# Designing a minibinder against a Burkholderiales RNA 2',3'-cyclic phosphodiesterase

The target was RNA 2',3'-cyclic phosphodiesterase from Burkholderiales.

Target sequence: MGQQSTSRLFLALWPDPAVRHELRTWRDAWRWPRGVTPVHTDKLHLTLHFVGGVPTERLPELLDGFSVPFAPFRLDLGKPVLWPHGIAVLEPFAEPPELLALHARLSEALARLGLQPEQRSYRPHVTMARRAGSVAVPENGPPIAWLADRYALVESRDGVYTVLRDYPTS

Starting binder: MSRESRRRFRRALRRYARRFERAGPARQDEVFNEFMDELVDNGEFEPLEVILLTLDIAEDPDLGRIFPASYRRR

The two are predicted to dock like this:
């Protein structure tokens, strides 16, 4: 019998091992007080869109529907920021127009697929830690240079992220 | 945010409604932060998901009715 199941999805820049190592190093150099929850190395990423829960039977349609063209770009991360509710993030020093264009094309793809894209302004970031409301925010830099030539559709299930499909530049 | 995420968040808020009501105004931010941390820790929500849903509270009258007016930001 068919099962009605939900896949929880997001679209992201997914770091290659070299970028992941630099993100880990940045996270580990940030002084975290007791009680802070740093994001595990395997979960570090830069979200493009949170898609949310979708029926699993839609996955083949979504895998194809999220394929959009984009130009490759360089992203320089190194701006630590404390967001509301104890979320410590690393932001880029500047938002490349190519990143904003990719985000916008993916917003259009979400809408075409009958999904609701986020309407608020996009703030690219990598989450470094939660429960960080009292943390001291270090100075900017050193920069992490991320050469972005692909994005990914990622499933979140039982605390584990799985890349379902990788989308290179065309 | 997706309708599915909003429905799940509304259900979660109802589970904590008495906790919010019992908290004095000085503690309502703290209780809400604890609630959000619990939702992420127990695997019900992704961290970004909770952030986006928190922003939705001020814009959605159904979600906003659960919080007192003094807690909602303009």
């Amino acid at each position: 019998m068919g099962q009605q199941s939900t896949s929880r999805l997001f679209l992201a820049l997914w770091p290659d091992p070299a970028v992941r190592h630099e993100l880990r190093t940045w996270r580990d150099a940030w002084r975290w007080p007791r009680g802070v929850t740093p994001v595990h190395t395997d979960k570090l990423h830069l979200t493009l869109h949170f898609v949310g829960g979708v029926p699993t039977e839609r996955l083949p349609e979504l895998l194809d529907g999220f394929s959009v063209p984009f130009a490759p770009f360089r992203l320089d991360l190194g701006k630590p920021v404390l967001w509301p509710h104890g979320i410590a993030v690393l932001e880029p020093f500047a938002e490349p127009p190519e990143l904003l264009a990719l985000h916008a094309r993916l917003s259009e793809a979400l809408a075409r697929l009958g999904l609701q894209p986020e309407q608020r302004s996009y703030r690219p970031h990598v989450t470094m830690a939660r429960r960080a409301g009292s943390v001291a925010v270090p100075e900017n830099g050193p920069p992490i240079a991320w050469l972005a030539d692909r994005y990914a559709l990622v499933e979140s299930r039982d605390g584990v992220y799985t890349v379902l499909r990788d989308y290179p530049t065309s | 945010m997706s309708r599915e995420s909003r429905r799940r968040f509304r259900r979660a808020l109802r589970r904590y409604a008495r906790r919010f009501e019992r908290a004095g105004p000085a503690r309502q931010d703290e209780v809400f932060n604890e609630f959000m941390d619990e939702l992420v820790d127990n695997g019900e929500f992704e961290p970004l998901e909770v952030i986006l849903l928190t922003l939705d509270i001020a814009e959605d009258p159904d979600l906003g009715r659960i919080f007192p007016a003094s807690y909602r930001r303009r």

Every structure and outcome below was computed, and none was measured in an assay.

## Ser5Thr/Asp37Glu/Phe67Leu

Binder Ser5 grazed the target's Phe50 and Gly52, Asp37 rested against target Arg131, and Phe67 made no lasting contact. With all three mutations, the target was predicted to be held more tightly, and this variant became the parent.

Glu37 formed a salt bridge with Arg131, while Thr5 stayed peripheral and Leu67 remained off the interface. Glutamate's longer reach may have helped, though the mutations were not tested separately.

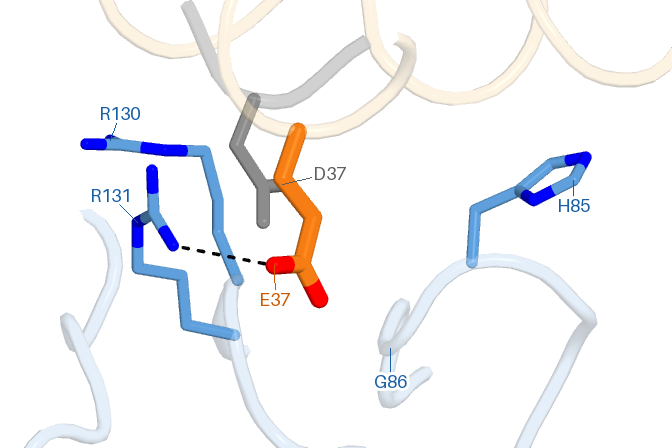
Asp37Glu near target His85, Arg130 and Arg131, with the old side chain gray, the new one orange and target residues blue. In every panel, a dashed line is a polar contact in that particular model; the text counts only contacts that most of the models share.

## Glu59Val

Binder Glu59, in a loop, formed a salt bridge with target Arg120. Predicted binding with valine worsened. Val59 found no steady partner, and losing the charge pair was the likely cost.

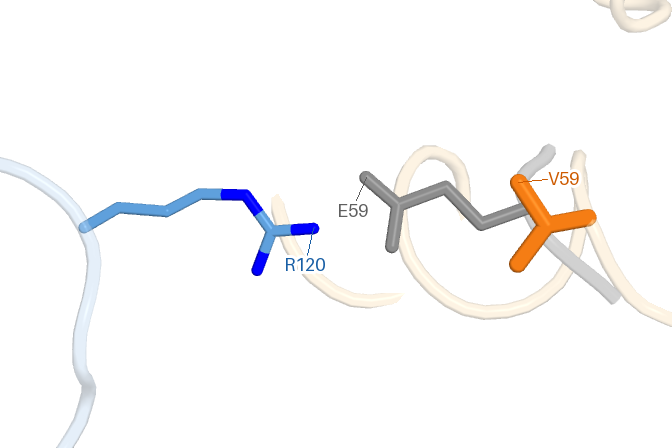
Glu59Val beside target Arg120.

## Asn33Asp

Asn33, on the binder's second helix, hydrogen-bonded to target His85. Following this mutation, the target was expected to be bound far worse than by the parent.

Asp33 only brushed the histidine. Aspartate has nearly the same shape as asparagine but trades a hydrogen-bond donor for a charge, suggesting that the neutral amide mattered.

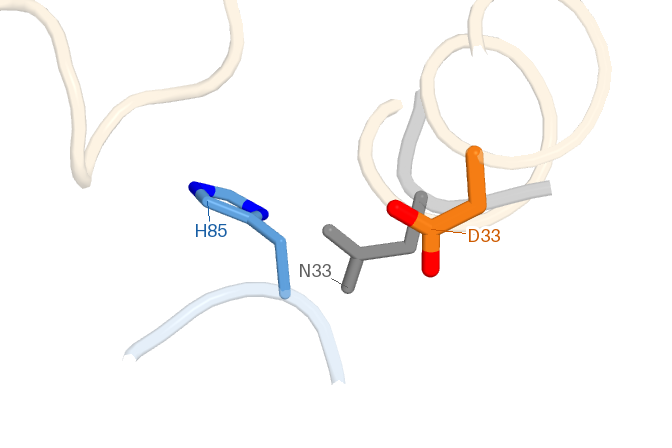
Asn33Asp beside target His85.

## Thr5Glu

Thr5, on the binder's first helix, lay lightly against target Gly52 and Gly53. With glutamate there, the modelled hold was much weaker, and the binder could not be placed reliably. A longer, charged side chain may fit poorly so near the target's backbone.

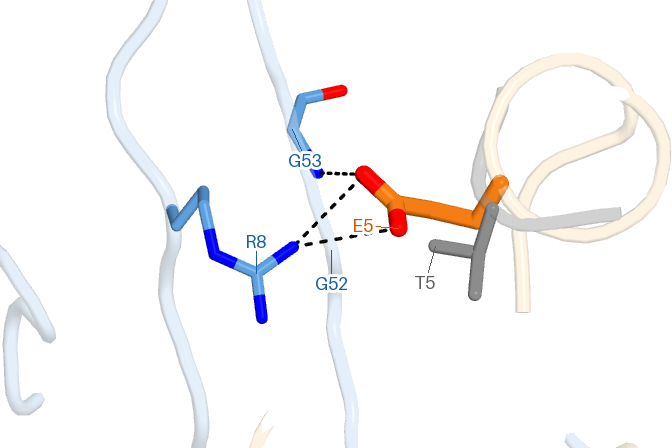
Thr5Glu near target Arg8, Gly52 and Gly53.

## Leu55His

Leu55, on the binder's third helix, leaned on target Arg120 and hydrogen-bonded to it through its backbone. Computed binding with histidine worsened. His55 hardly reached the arginine, probably giving up leucine's packing without offering a complementary charge.

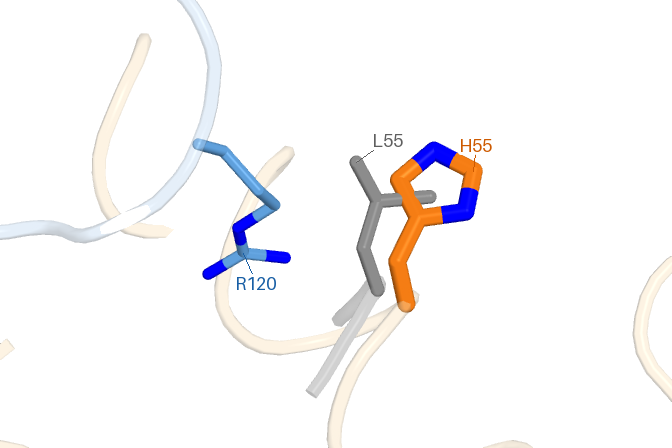
Leu55His beside target Arg120.

## Ile51Leu

Binder Ile51, also on the third helix, sat against target Trp83 and Pro84. After the swap, the target was predicted to be bound far worse than by the parent.

Leu51 touched the same residues, so its contacts did not explain the drop. Isoleucine's branching close to the backbone may have given a better fit.

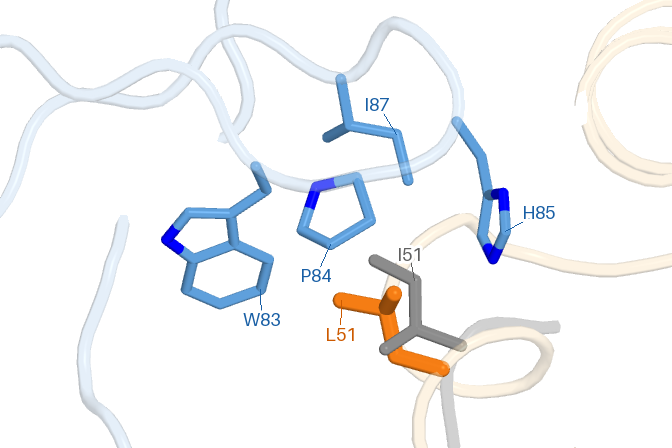
Ile51Leu near target Trp83, Pro84, His85 and Ile87.

## Asp41Trp/Gly43Tyr/Val50Asn

Binder Asp41 formed salt bridges with target Arg130 and Arg131, the Gly43 backbone hydrogen-bonded to target Arg8, and Val50 skimmed target His85. With these mutations, the expected hold was much weaker, and no dependable binding mode emerged.

Removing the acid, enlarging a loop glycine or making position 50 polar could each have contributed.

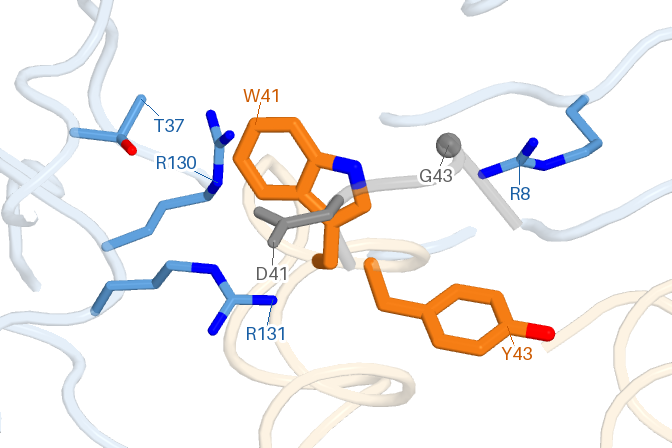
Asp41Trp and Gly43Tyr laid onto the parent's pose, near target Arg8, Thr37, Arg130 and Arg131.

## Glu38Arg/Glu49Ile/Ile51Val

Binder Glu38 lay just within reach of target Arg131, Glu49 rested on target Phe50, and Ile51 met target Trp83 and Pro84. Predicted binding with this trio worsened sharply, leaving the binder's placement uncertain.

Losing acids and adding an arginine plausibly clashed with the target's arginine-rich surface, although shortening Ile51 may also have hurt.

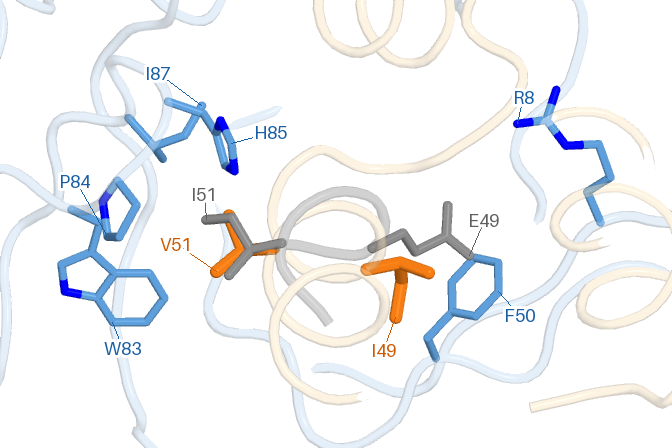
Ile51Val and Glu49Ile near target Arg8, Phe50, Trp83 and Pro84.

## Glu4Ile/Glu49Lys/Glu59Arg

Binder Glu4 hydrogen-bonded to the backbone of target Gly53, Glu49 contacted target Phe50, and Glu59 paired with target Arg120. Following these mutations, modelled binding was far worse than the parent's, with no convincing arrangement of the complex.

The binder had become much more positive, so repulsion was a likely cause, but no single mutation could be blamed.

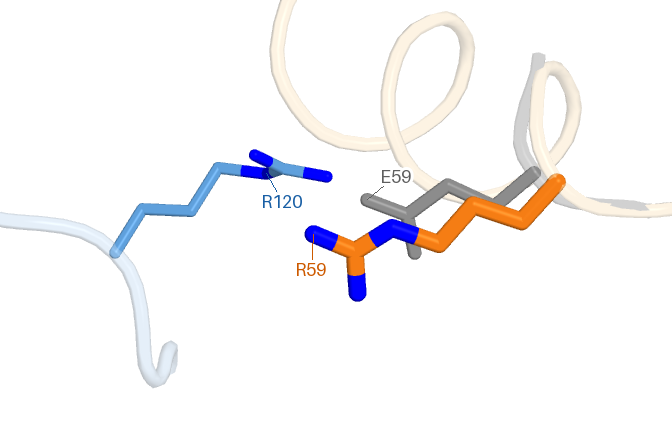
Glu59Arg laid onto the parent's pose, beside target Arg120.

## Leu55Glu

Binder Leu55 still lay against target Arg120, with a backbone hydrogen bond to it. With glutamate in its place, the target was predicted to be held more tightly, and this variant became the parent.

Glu55 formed salt bridges with both Arg120 and Arg123 of the target. Its negative charge probably supplied what neither leucine nor histidine could.

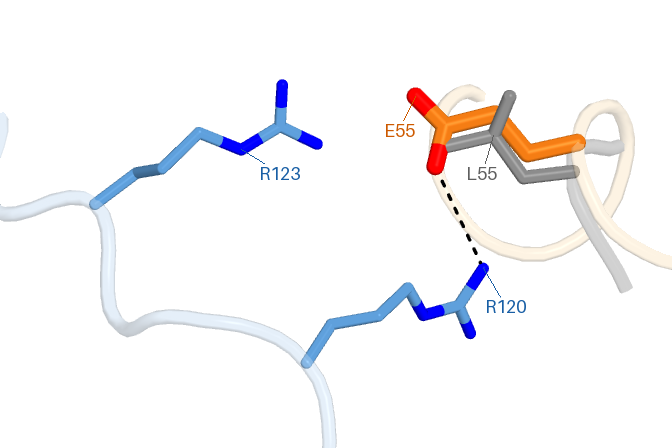
Leu55Glu beside target Arg120 and Arg123.

## Met36Phe

Met36, on the binder's second helix, nestled against target His85. Computed binding with phenylalanine worsened greatly.

Phe36 kept that contact and also reached target Ile87, while the binder's N-terminus rearranged its hydrogen bonds. These changes did not clearly explain the loss, though the rigid ring may have crowded its neighbours in this parent.

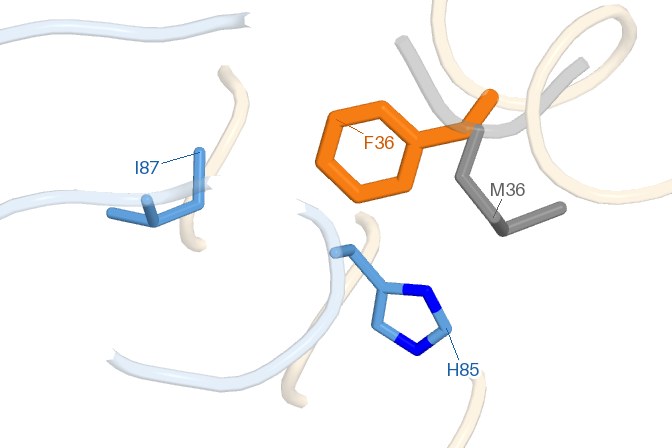
Met36Phe beside target His85 and Ile87.

## Glu37Asp/Asp41Glu/Ile51Gln

Binder Glu37 paired with target Arg131, Asp41 with target Arg130 and Arg131, and Ile51 touched target Trp83, Pro84 and Ile87. After these mutations, the target was expected to be bound worse than by the parent.

The binder shifted. Asp37 bridged both arginines, but Glu41 lost its salt bridges, Gln51 left Trp83, and binder residues 32, 33 and 36 let go of target His85. Keeping the same charges apparently did not preserve the geometry, though the cause was not isolated.

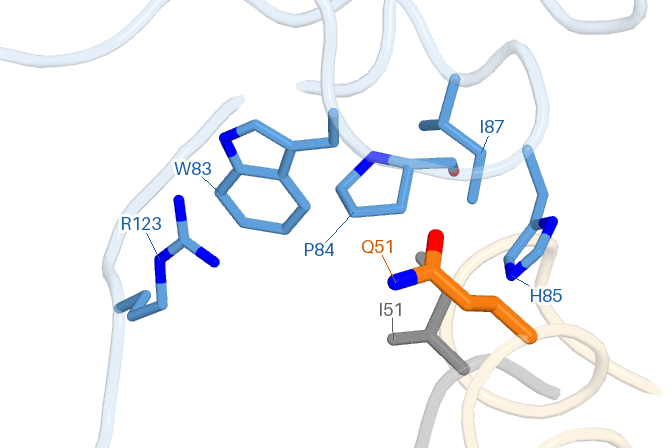
Ile51Gln near target Trp83, Pro84, His85 and Ile87.

## Met36Phe/Leu48Gly/Glu59Asp

Binder Met36 touched target His85, and Leu48 sat among target Phe50, Trp83 and His125. Glu59 no longer had a steady partner in this parent. With all three mutations, the predicted hold was tighter, and the variant became the parent.

Phe36 again contacted His85 and Ile87, Gly48 only grazed Phe50, and Asp59 stayed unengaged. Since Met36Phe alone had fared badly, its companions made the difference. Removing the leucine side chain may have relieved crowding, but Leu48Gly was never tested alone.

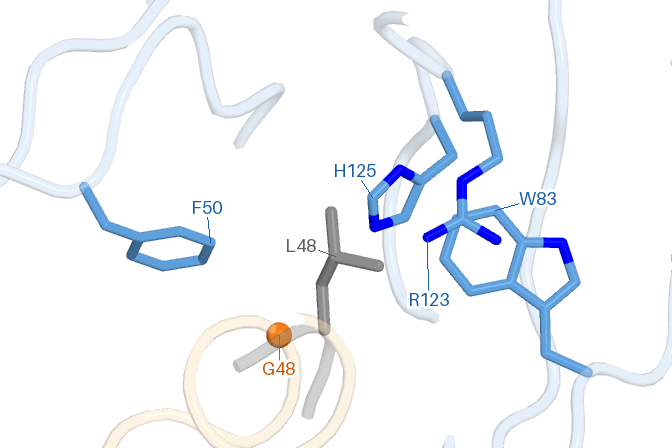
Leu48Gly near target Phe50, Trp83, Arg123 and His125.

## Asn33Met/Val40Leu/Glu49Lys

Binder Asn33 hydrogen-bonded to target His85, Val40 rested against target Arg130, and Glu49 now paired with target Arg8 as well as touching Phe50. Modelled binding with this set worsened steeply, and the binder found no reliable position.

Losing the amide and reversing a charge beside Arg8 were both plausible causes, inseparable here from enlarging Val40.

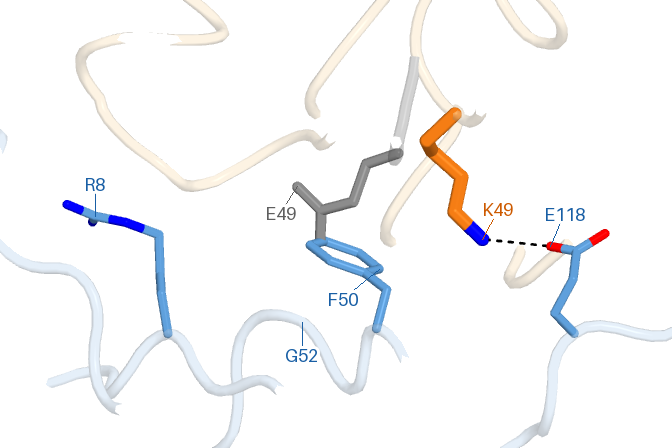
Glu49Lys near target Arg8, Phe50, Gly52 and Glu118.

## Met1Val/Arg3His/Phe45Asp

Binder Met1 lay on target Phe50 and shared a backbone hydrogen bond with target Gln116. Arg3 had no lasting contact, and Phe45 brushed target Arg8. Following these mutations, predicted binding was far worse than the parent's, with no trustworthy pose.

Valine may have been too short to reach Phe50, or Phe45 may have been supporting the binder's own fold.

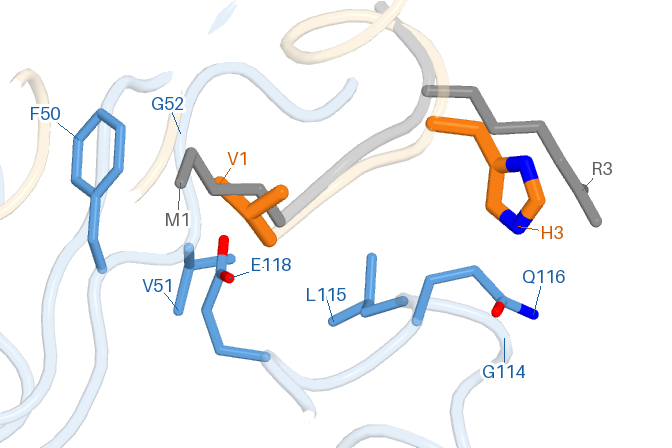
Met1Val and Arg3His near target Phe50, Val51, Gln116 and Glu118.

## Thr5Ser/Glu37Asp/Glu55Leu

Binder Thr5 hydrogen-bonded to the backbone of target Gly53, Glu37 paired with target Arg130 and Arg131, and Glu55 with target Arg120 and Arg123. With all three returned to their starting residues, the computed hold was weaker, so the parent stayed.

Ser5 and Asp37 preserved their contacts, whereas Leu55 lost the salt bridges. That pointed to position 55, in line with the earlier single mutation.

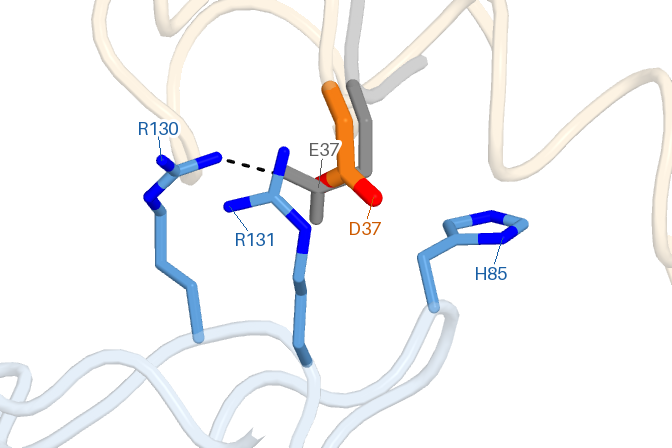
Glu37Asp near target His85, Arg130 and Arg131.

## The final design

The best design carried Ser5Thr/Met36Phe/Asp37Glu/Leu48Gly/Leu55Glu/Glu59Asp/Phe67Leu. It was predicted to bind far better than the starting design, with a confidently modelled interface.

Final binder: MSRETRRRFRRALRRYARRFERAGPARQDEVFNEFFEELVDNGEFEPGEVILLTEDIADDPDLGRILPASYRRR

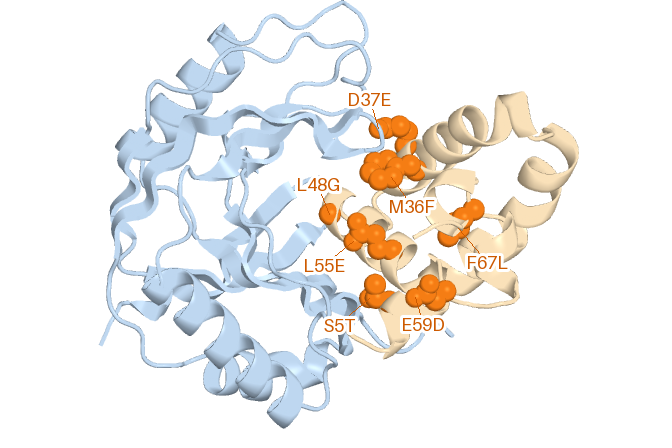
The final complex, with the target pale blue, the binder pale orange and side chains that differ from the start as orange spheres.

## What this target wants

Above all, the predictions favored acids facing the target's arginines. Binder Glu37 and Asp41 met Arg130 and Arg131, Glu46 and Glu49 met Arg8, Glu55 met Arg120 and Arg123, and Asp56 also met Arg120. Glu55 had the clearest support, since it improved predicted binding on its own.

Around target His85 and Trp83, the predictions favored a precise fit: a neutral amide at binder position 33 and isoleucine at 51, where even close relatives fared badly. Binder Phe32 and Tyr71 added aromatic contacts with His85, while Phe36 was favored only alongside Gly48 and Asp59. At the binder's N-terminus, Met1 covered target Phe50, and a small hydroxyl side chain at position 5 suited the backbone of target Gly53.

The predictions argued against glutamate at binder position 5, histidine at 55 and removing an acid engaged with an arginine. Every variant that turned an interface acid into lysine or arginine also fared far worse, although each carried other mutations too.